Biochemist: This site on isoprenyl transferase is mostly helical, with greasy side chains set among charged ones, many of them basic. How does a nanobody cover the grease without stranding the charges?

The target: MNIEKEKIPGHVAIIMDGNRRWARQHKLPRVEGHRRGASALEGILERAGDLGVKTLTVYAFSSENRFNRTKKEVNDLMRLIKYFIIKKRKDLFDRGAKLGVIGNVKVFPEDLQLAISKTKNLLKKNERIKLNIALNYGGRPEIVEAFKRIMTQKKDVAEINEELVSKNLDTNGDTDPDLIIRTGGEYRLSNFLVWQACYSELYFSDVLWPDFRPNDFDRAICEFQRRKRRFGK

The starting nanobody: QVQLVESGGGLVQPGGSLRLSCAASGFELFLYEVNWYRQVPGQGLEWVTSIDIFDETNYADSVKGRFTVSRDNPKSTVSLQMNSLKPEDTGVYYCMAQDFFDPEKKHWGQGTQVTVSS

Computed backbone of the complex, before any changes:
Amino acid sequence: MNIEKEKIPGHVAIIMDGNRRWARQHKLPRVEGHRRGASALEGILERAGDLGVKTLTVYAFSSENRFNRTKKEVNDLMRLIKYFIIKKRKDLFDRGAKLGVIGNVKVFPEDLQLAISKTKNLLKKNERIKLNIALNYGGRPEIVEAFKRIMTQKKDVAEINEELVSKNLDTNGDTDPDLIIRTGGEYRLSNFLVWQACYSELYFSDVLWPDFRPNDFDRAICEFQRRKRRFGK
Amino acid sequence: QVQLVESGGGLVQPGGSLRLSCAASGFELFLYEVNWYRQVPGQGLEWVTSIDIFDETNYADSVKGRFTVSRDNPKSTVSLQMNSLKPEDTGVYYCMAQDFFDPEKKHWGQGTQVTVSS
């Protein structure tokens, strides 16, 4: 598989769909789908870093999931995210990774917020790759919050433009994603990075997230590069 | 220091009940799948039951309907309620905690003796 190292997308975003379906299809407990999904994320993060991707943004928990799942399921996912962050903190440090978080996390338990803050601070000088985790995230709510922030800045109408909106999103400081991948066979964004995705290449895979391996990631990168050659970019 | 300690074993008559406890210290128990095993005299180690990080349980056929496993995360304990005990339940009971993110990382207790005899 031929990957052109000088044309690696700087920012790749992934909708990690399929953990629950994977467990059902294999007749395994729900927890095994999430375990395999966490393992898949580690493999993809390593591969992305090896290829030279600078930012990897993953849709770990949507605002719709928070509303549409039981209180127990939400709590279980939050505990998994907290302990992934804590357990993998040293590994992320050793691999040169930064941590970013987007979405409304202030509604979550204080111990999760503290784990995020501590880990972001410990990893802040790393420069190899940034892992952005979207938690309780929705693109439309994000845009609404950006408008609220702009209104408090007392800007004239003439100062309001696309750059100002972008600076007030949770992704301020990151470039827009060059490539958005969705696993699990669905062909839609599901409120992921609505503003930021305007010029992203969209890649949809039928592979369920727990089965998504570095070779599948490489295929997505190769397709991204093929599309860019056709448009002279 | 990481430690896993069983308690609650003892001598009981057939048909009786015991409640075993497995207490964890030095690690976050609720990130671990906890398994109960038993060592029956003259036999190998036998898996009895498990409780995963989502509190979903599984049981060996020989104990279904008689044993119940539960977790108390605030107290860092897992309990095994054993009812309708039979002489073949006699053995040393061990808890084992297996890390969710690193399945090769396992912590074993030292065991507690259960004897079911007239």
């Amino acid at each position: 598989m031929n990957i052109e190292k000088e044309k690696i997308p700087g920012h790749v975003a992934i909708i990690m769909d399929g953990n629950r379906r994977w467990a059902r299809q294999h007749k395994l407990p729900r927890v095994e789908g999430h375990r395999r999904g966490a393992s898949a994320l580690e493999g993809i993060l390593e591969r992305a870093g090896d290829l030279g991707v600078k930012t990897l943004t993953v849709y770990a928990f949507s605002s719709e999931n928070r509303f549409n799942r039981t209180k127990k399921e939400v709590n279980d996912l939050m505990r998994l995210i907290k302990y992934f962050i804590i357990k993998k903190r040293k590994d992320l440090f050793d691999r040169g990774a930064k941590l970013g978080v987007i979405g409304n996390v202030k509604v979550f338990p204080e111990d999760l917020q503290l784990a995020i803050s501590k880990t972001k601070n410990l990893l802040k000088k790393n420069e190899r790759i940034k892992l952005n985790i979207a938690l309780n995230y929705g693109g439309r709510p994000e845009i609404v919050e950006a408008f609220k922030r702009i209104m408090t800045q007392k800007k004239d109408v003439a100062e309001i433009n696309e750059e100002l909106v972008s600076k007030n999103l949770d992704t301020n400081g990151d470039t827009d994603p060059d490539l958005i991948i969705r696993t699990g066979g669905e062909y839609r964004l599901s409120n992921f990075l609505v503003w930021q995705a305007c010029y992203s290449e969209l890649y949809f895979s039928d592979v369920l997230w727990p089965d998504f391996r570095p070779n599948d990631f490489d295929r997505a990168i190769c397709e991204f590069q093929r599309r860019k050659r056709r448009f002279g970019k | 220091q990481v430690q896993l300690v069983e308690s609650g074993g003892g001598l009981v008559q057939p048909g009786g009940s015991l409640r075993l406890s497995c207490a964890a210290s030095g690690f976050e128990l609720f990130l671990y799948e906890v398994n109960w095993y038993r060592q029956v005299p003259g036999q190998g180690l036998e898996w009895v039951t498990s409780i995963d990080i989502f509190d979903e349980t599984n049981y060996a056929d020989s104990v279904k309907g008689r044993f119940t496993v539960s977790r108390d995360n605030p107290k860092s304990t897992v309990s095994l309620q054993m009812n309708s005990l039979k002489p073949e339940d006699t053995g040393v009971y061990y808890c084992m905690a297996q890390d969710f993110f690193d399945p090769e990382k396992k912590h074993w207790g030292q065991g507690t003796q259960v004897t079911v005899s007239s």

Structural biologist: All the structures and binding effects here are computational predictions, with no experimental measurements behind them. Numbering runs sequentially along each chain, without an antibody scheme. Substitutions are always in the binder, and each mutant is compared with the current lead, initially the starting nanobody.

Biochemist: What does F30M/L31V/Y32F/F100K do?

Structural biologist: The predicted effect is negative. Originally, the binder's Phe30 and Leu31 rest against target Tyr83, Tyr32 grazes target Lys87, and Phe100 covers target Val31, Arg35 and Leu80. Lysine seems ill suited to that greasy, positive patch, but the mutant has no reliable pose to check.

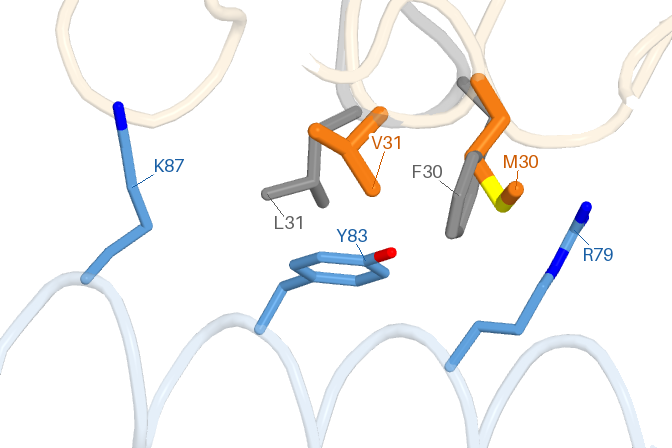
F30M and L31V near target Arg79, Tyr83 and Lys87, with old side chains gray, new ones orange and target residues blue. Throughout, dashed lines are the polar contacts of just the one model drawn; some don't hold up in repeat predictions, and the text doesn't count them.

Biochemist: And F54W alone, in CDR2?

Structural biologist: It is expected to be a weaker binder. Phe54 nestles among the target's Arg30, Val31, His34 and Asp76, with a backbone hydrogen bond to Lys72. The mutant's placement is uncertain, but the larger indole may not fit.

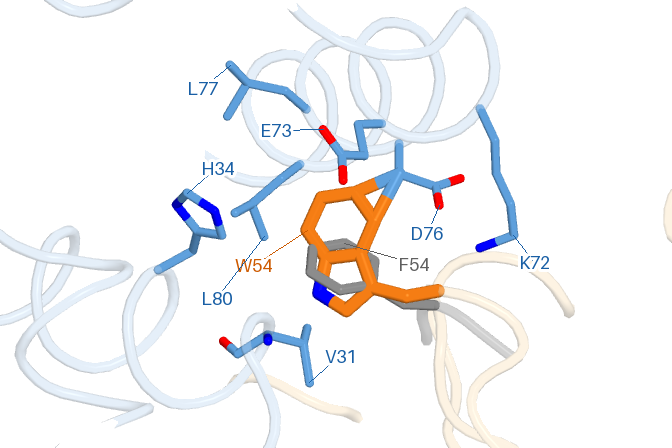
F54W with target Val31, His34, Lys72 and Asp76.

Biochemist: What about L31K/D52S/E56V?

Structural biologist: That is predicted to destabilize the complex. It alters the side chains touching target Tyr83 and Val31, and valine cannot keep Glu56's salt bridge to target Arg30. No dependable pose shows which matters.

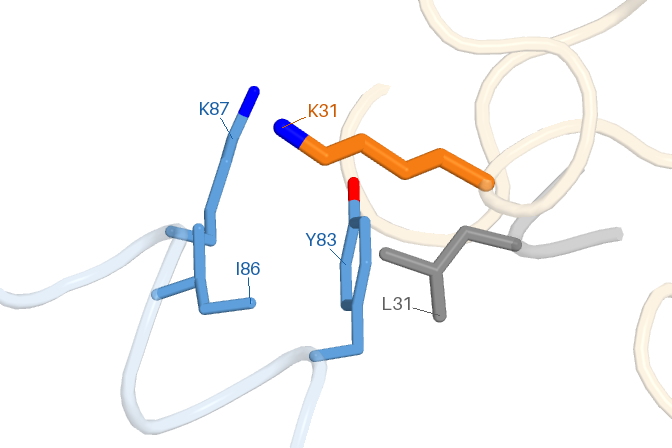
L31K with target Tyr83, Ile86 and Lys87.

Biochemist: How does F30E/L31W/I53P/F100Y fare?

Structural biologist: The modelled interaction gets weaker, with no clear docking. Ile53 touches target Val31 and makes a backbone hydrogen bond to target Arg79. Proline could distort that loop, though the other substitutions also disturb existing packing.

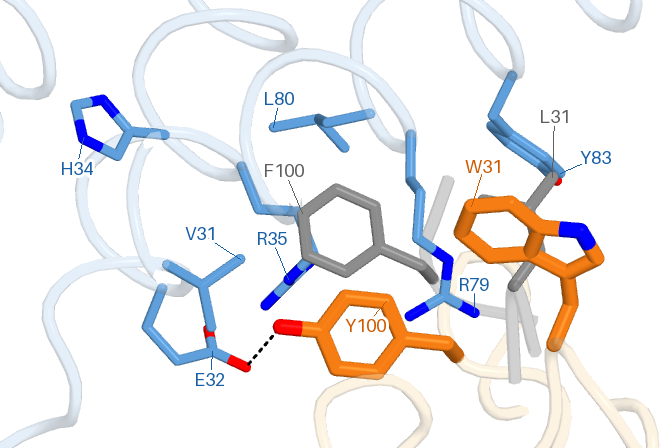
F100Y and L31W with target Val31, Arg35, Leu80 and Tyr83.

Biochemist: And E28V/F54R/F100S/P103E?

Structural biologist: It is predicted to impair binding. The rings that flank target Val31 both become polar side chains, plausibly costing hydrophobic burial. Glu28's contact with target Tyr83 and Pro103's faint one with target Arg35 are also at stake, and the new geometry is unresolved.

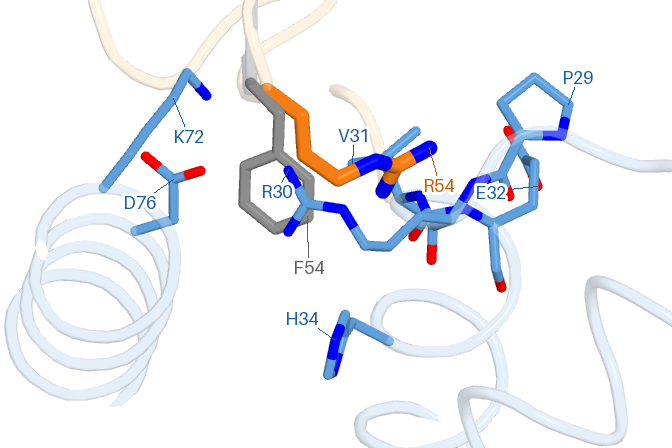
F54R with target Arg30, Val31, His34 and Asp76.

Biochemist: Take L31E/D52Y/F54Y/E56F.

Structural biologist: A weaker binder is expected. CDR2 takes on aromatic bulk around target Val31 and gives up the acid paired with target Arg30. Crowding is possible, but the model cannot place this mutant convincingly.

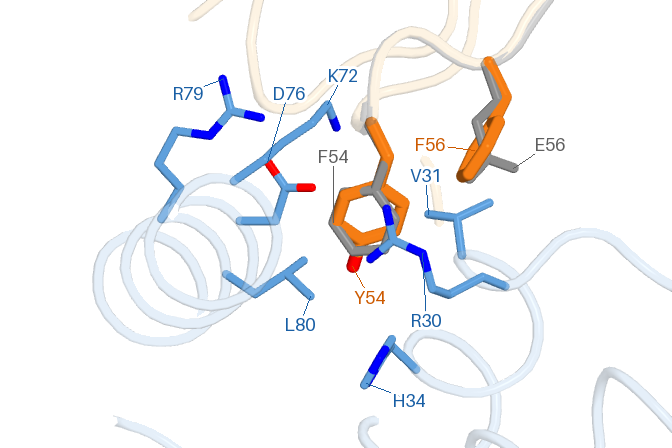
F54Y and E56F with target Arg30, Val31, His34 and Lys72.

Biochemist: What happens with I53T/F100L/F101I/K105P?

Structural biologist: Here the predicted effect is negative, and the pose is doubtful. Phe101 lies against the target's Ala38, Tyr83, Phe84, Lys87 and Lys88. Smaller aliphatic groups at 100 and 101 may cover too little, outweighing any relief from removing Lys105's charge near target Lys87.

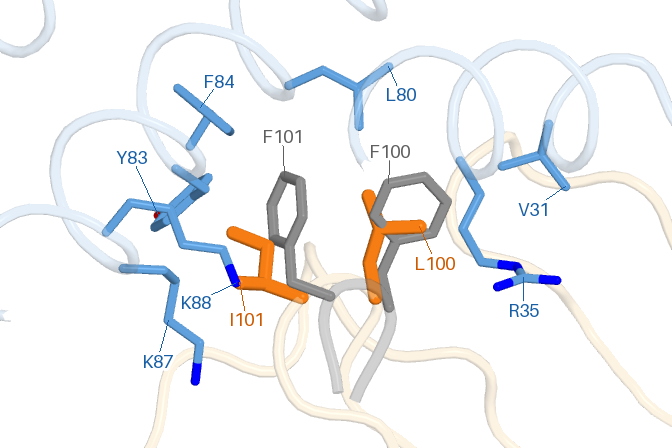
F101I and F100L with target Val31, Leu80, Tyr83 and Phe84.

Biochemist: And F30E/I53Y/F54Y/D99I?

Structural biologist: They are predicted to destabilize the complex. Isoleucine forfeits Asp99's salt bridge to target Lys87, while the tyrosines enlarge the loop beside target Val31. Without a trustworthy pose, either explanation is tentative.

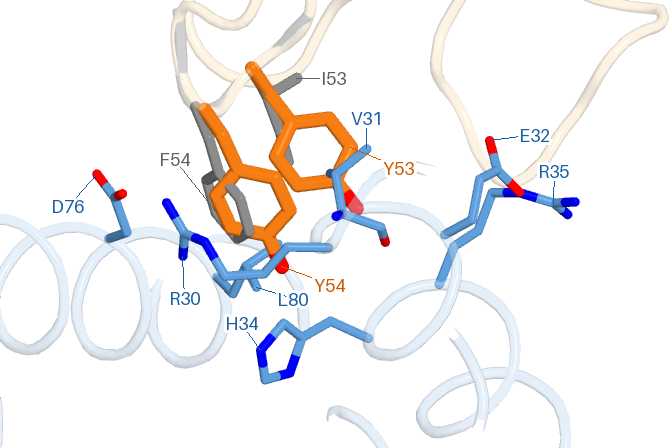
F54Y and I53Y with target Arg30, Val31, His34 and Leu80.

Biochemist: What of E33D/I53L/K106R?

Structural biologist: The modelled interaction gets weaker, with no settled orientation. Glu33 and Lys106 have no lasting target contacts, so suspicion falls on the altered branching at 53, against target Val31. That substitution is not isolated, though.

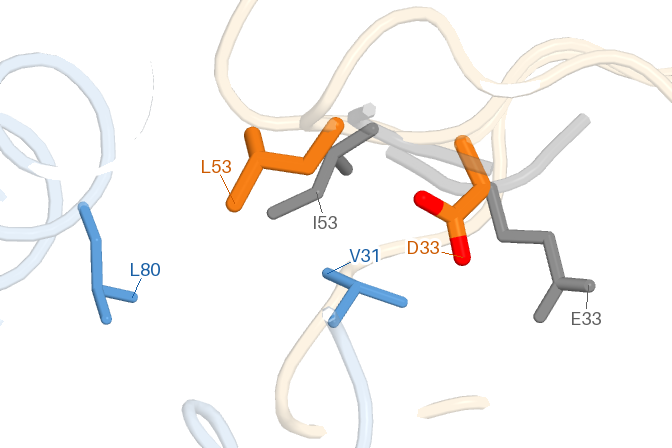
I53L and E33D with target Val31 and Leu80.

Biochemist: How about E28F alone?

Structural biologist: It is predicted to impair binding. Glu28 leans on target Tyr83, where a ring might seem welcome, but no credible pose emerges. The contacts don't explain this result.

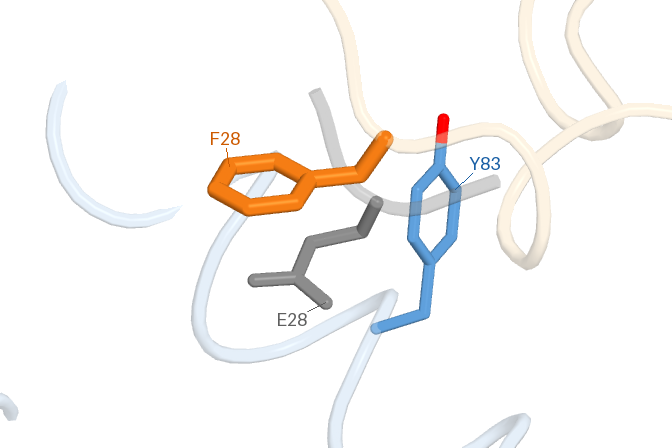
E28F with target Tyr83.

Biochemist: And F54R/F100A/P103W?

Structural biologist: This is expected to be a weaker binder, of uncertain placement. Alanine removes the ring covering target Val31, Arg35 and Leu80, and Arg54 could bring positive charge near target Arg30. Tryptophan at the peripheral position 103 apparently cannot compensate.

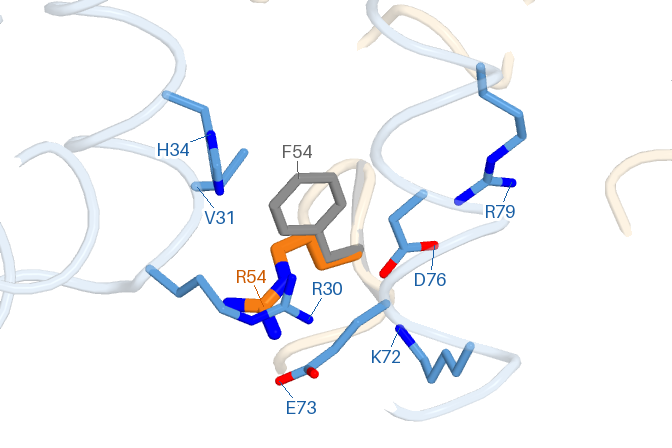
F54R with target Arg30, Val31, His34 and Lys72.

Biochemist: What does L31Y do alone?

Structural biologist: The predicted effect is positive, making this the current lead. Leucine touched only target Tyr83, whereas tyrosine also reaches target Lys87, whose long side chain can lie along a ring. Phe30 trades target Arg79 for Ile86, Ile53 gains target Tyr83, and Asp55 forms a salt bridge with target Arg79. The added reach probably helps seat the loops. Tryptophan might have reached too, but came with other substitutions.

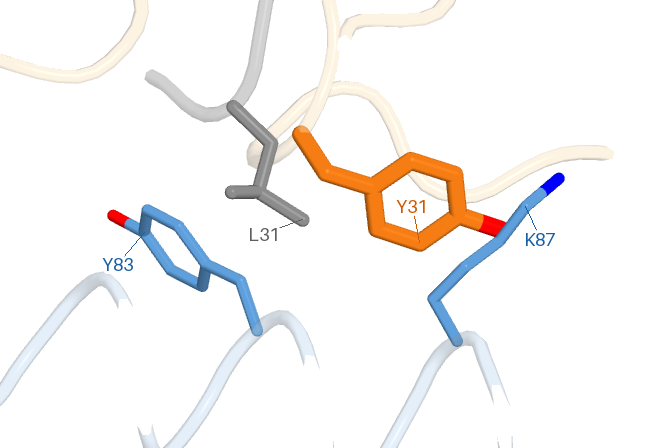
L31Y with target Tyr83 and Lys87.

Biochemist: On that background, what about F30K/F54L?

Structural biologist: The pair is predicted to stabilize the complex, and both carry forward. Lys30 only brushes target Tyr83, giving up phenylalanine's packing there and on Ile86. Leu54 leaves the target's Arg30, His34 and Lys72, keeps Val31, Asp76 and Leu80, and adds Arg79. Ile53 moves from target Val31 to Leu80, and Asp102 pairs with target Lys88, while Glu56 loses target Arg30 and Phe101 loses target Leu80. Compact leucine may let CDR2 settle better, but neither substitution can claim the credit alone.

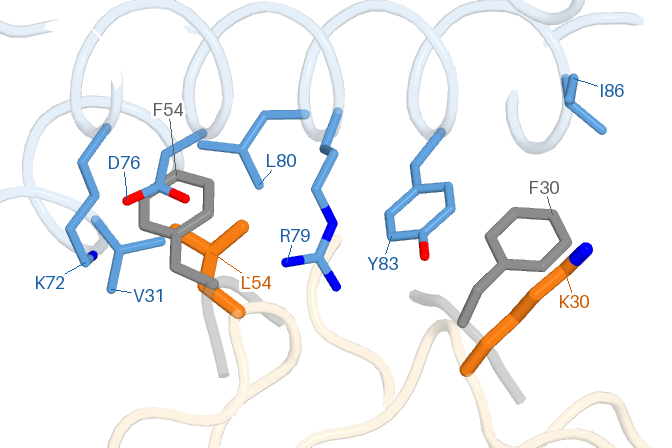
F54L and F30K with target Val31, Arg79, Leu80 and Tyr83.

Biochemist: And N58Y/Q98R/D102E/E104G?

Structural biologist: The modelled interaction gets stronger, so this becomes the current lead. Positions 58 and 98 previously made no steady contact. Now Tyr58 rests on target Pro29, a natural partner for a ring, and Arg98 forms a salt bridge with target Glu32. Glu102 keeps the bridge to target Lys88, and position 104 stays uninvolved. The additions seem to outweigh new like-charge approaches: Arg98 to target Arg35, Glu102 to target Asp91, and Glu33 to target Glu32.

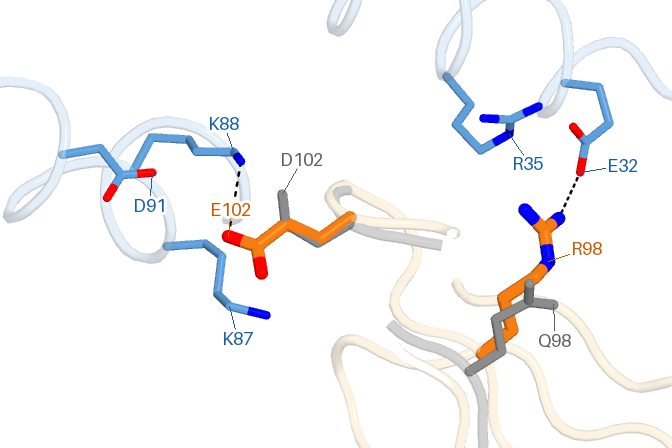
D102E and Q98R with target Glu32, Arg35, Lys88 and Asp91.

Biochemist: What follows from E33D/D55G/E56D?

Structural biologist: The set is predicted to improve binding and joins the current lead. Gly55 actually surrenders the salt bridge to target Arg79. Asp56, like the glutamate it replaces, pairs with target Lys72 near Asp76, and Asp33 remains near target Glu32. The contacts don't account for the gain, although glycine might ease the loop's turn. E33D also appeared in a mutant predicted to be weaker, so its own effect is unclear.

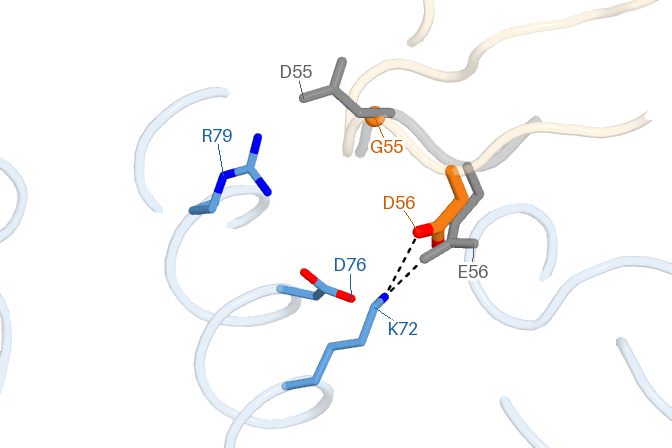
E56D and D55G with target Lys72, Asp76 and Arg79.

Biochemist: And L54Y/Y58W/F100Y?

Structural biologist: It is expected to be a much weaker binder, and the nanobody shifts position. Tyr54 abandons the target's Val31 and Leu80 patch for Phe93 and Lys125, hydrogen bonding to Asn126 and the Leu122 backbone. Tyr100 also moves to target Leu122, and Trp58 loses target Pro29. The binder's Tyr31, Ile53 and Asp56 lose target Lys87, Tyr83 and Lys72, respectively. Extra bulk and hydroxyls probably fit the original site poorly, so none of this is kept.

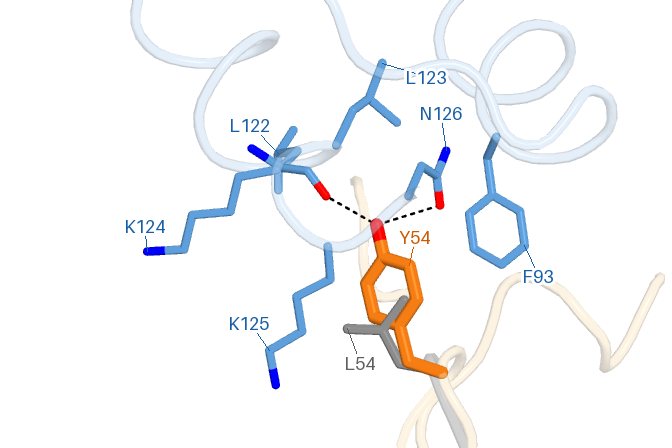
L54Y with target Phe93, Leu122, Lys125 and Asn126.

Biochemist: Which design comes out best overall?

Structural biologist: The one carrying F30K/L31Y/E33D/F54L/D55G/E56D/N58Y/Q98R/D102E/E104G. It is predicted to bind far more strongly than the start, with a confidently modelled interface.

Its sequence: QVQLVESGGGLVQPGGSLRLSCAASGFELKYYDVNWYRQVPGQGLEWVTSIDILGDTYYADSVKGRFTVSRDNPKSTVSLQMNSLKPEDTGVYYCMARDFFEPGKKHWGQGTQVTVSS

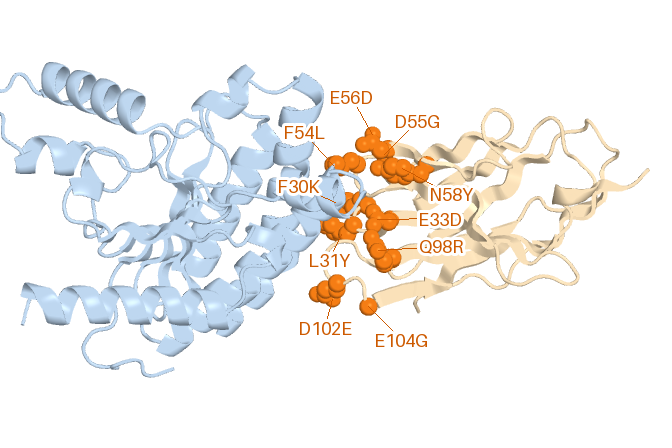
The whole final complex, with the target pale blue, the binder pale orange and side chains that differ from the start as orange spheres.

Biochemist: So what does this target want from a binder?

Structural biologist: The predictions favor a hydrophobic core. The binder's Ile53, Leu54, Phe100 and Phe101 cover the target's Val31, Leu80, Tyr83 and Phe84. Tyrosine at 31 spans target Tyr83 and Lys87, the only gain traced to a single substitution, and Tyr58 extends the packing to target Pro29. Around that core they favor complementary charges: acids at 56, 99 and 102 for the target's Lys72, Lys87 and Lys88, and arginine at 98 for target Glu32.

They disfavor tryptophan at 54 and phenylalanine at 28. Tyrosine or arginine at 54, and every replacement at 53, 100 or 101, also accompanied weaker predicted binding, though always alongside other substitutions. The ring at 30 and the salt bridge from 55 appear dispensable. The models favor keeping the core snug and adding contacts at its rim.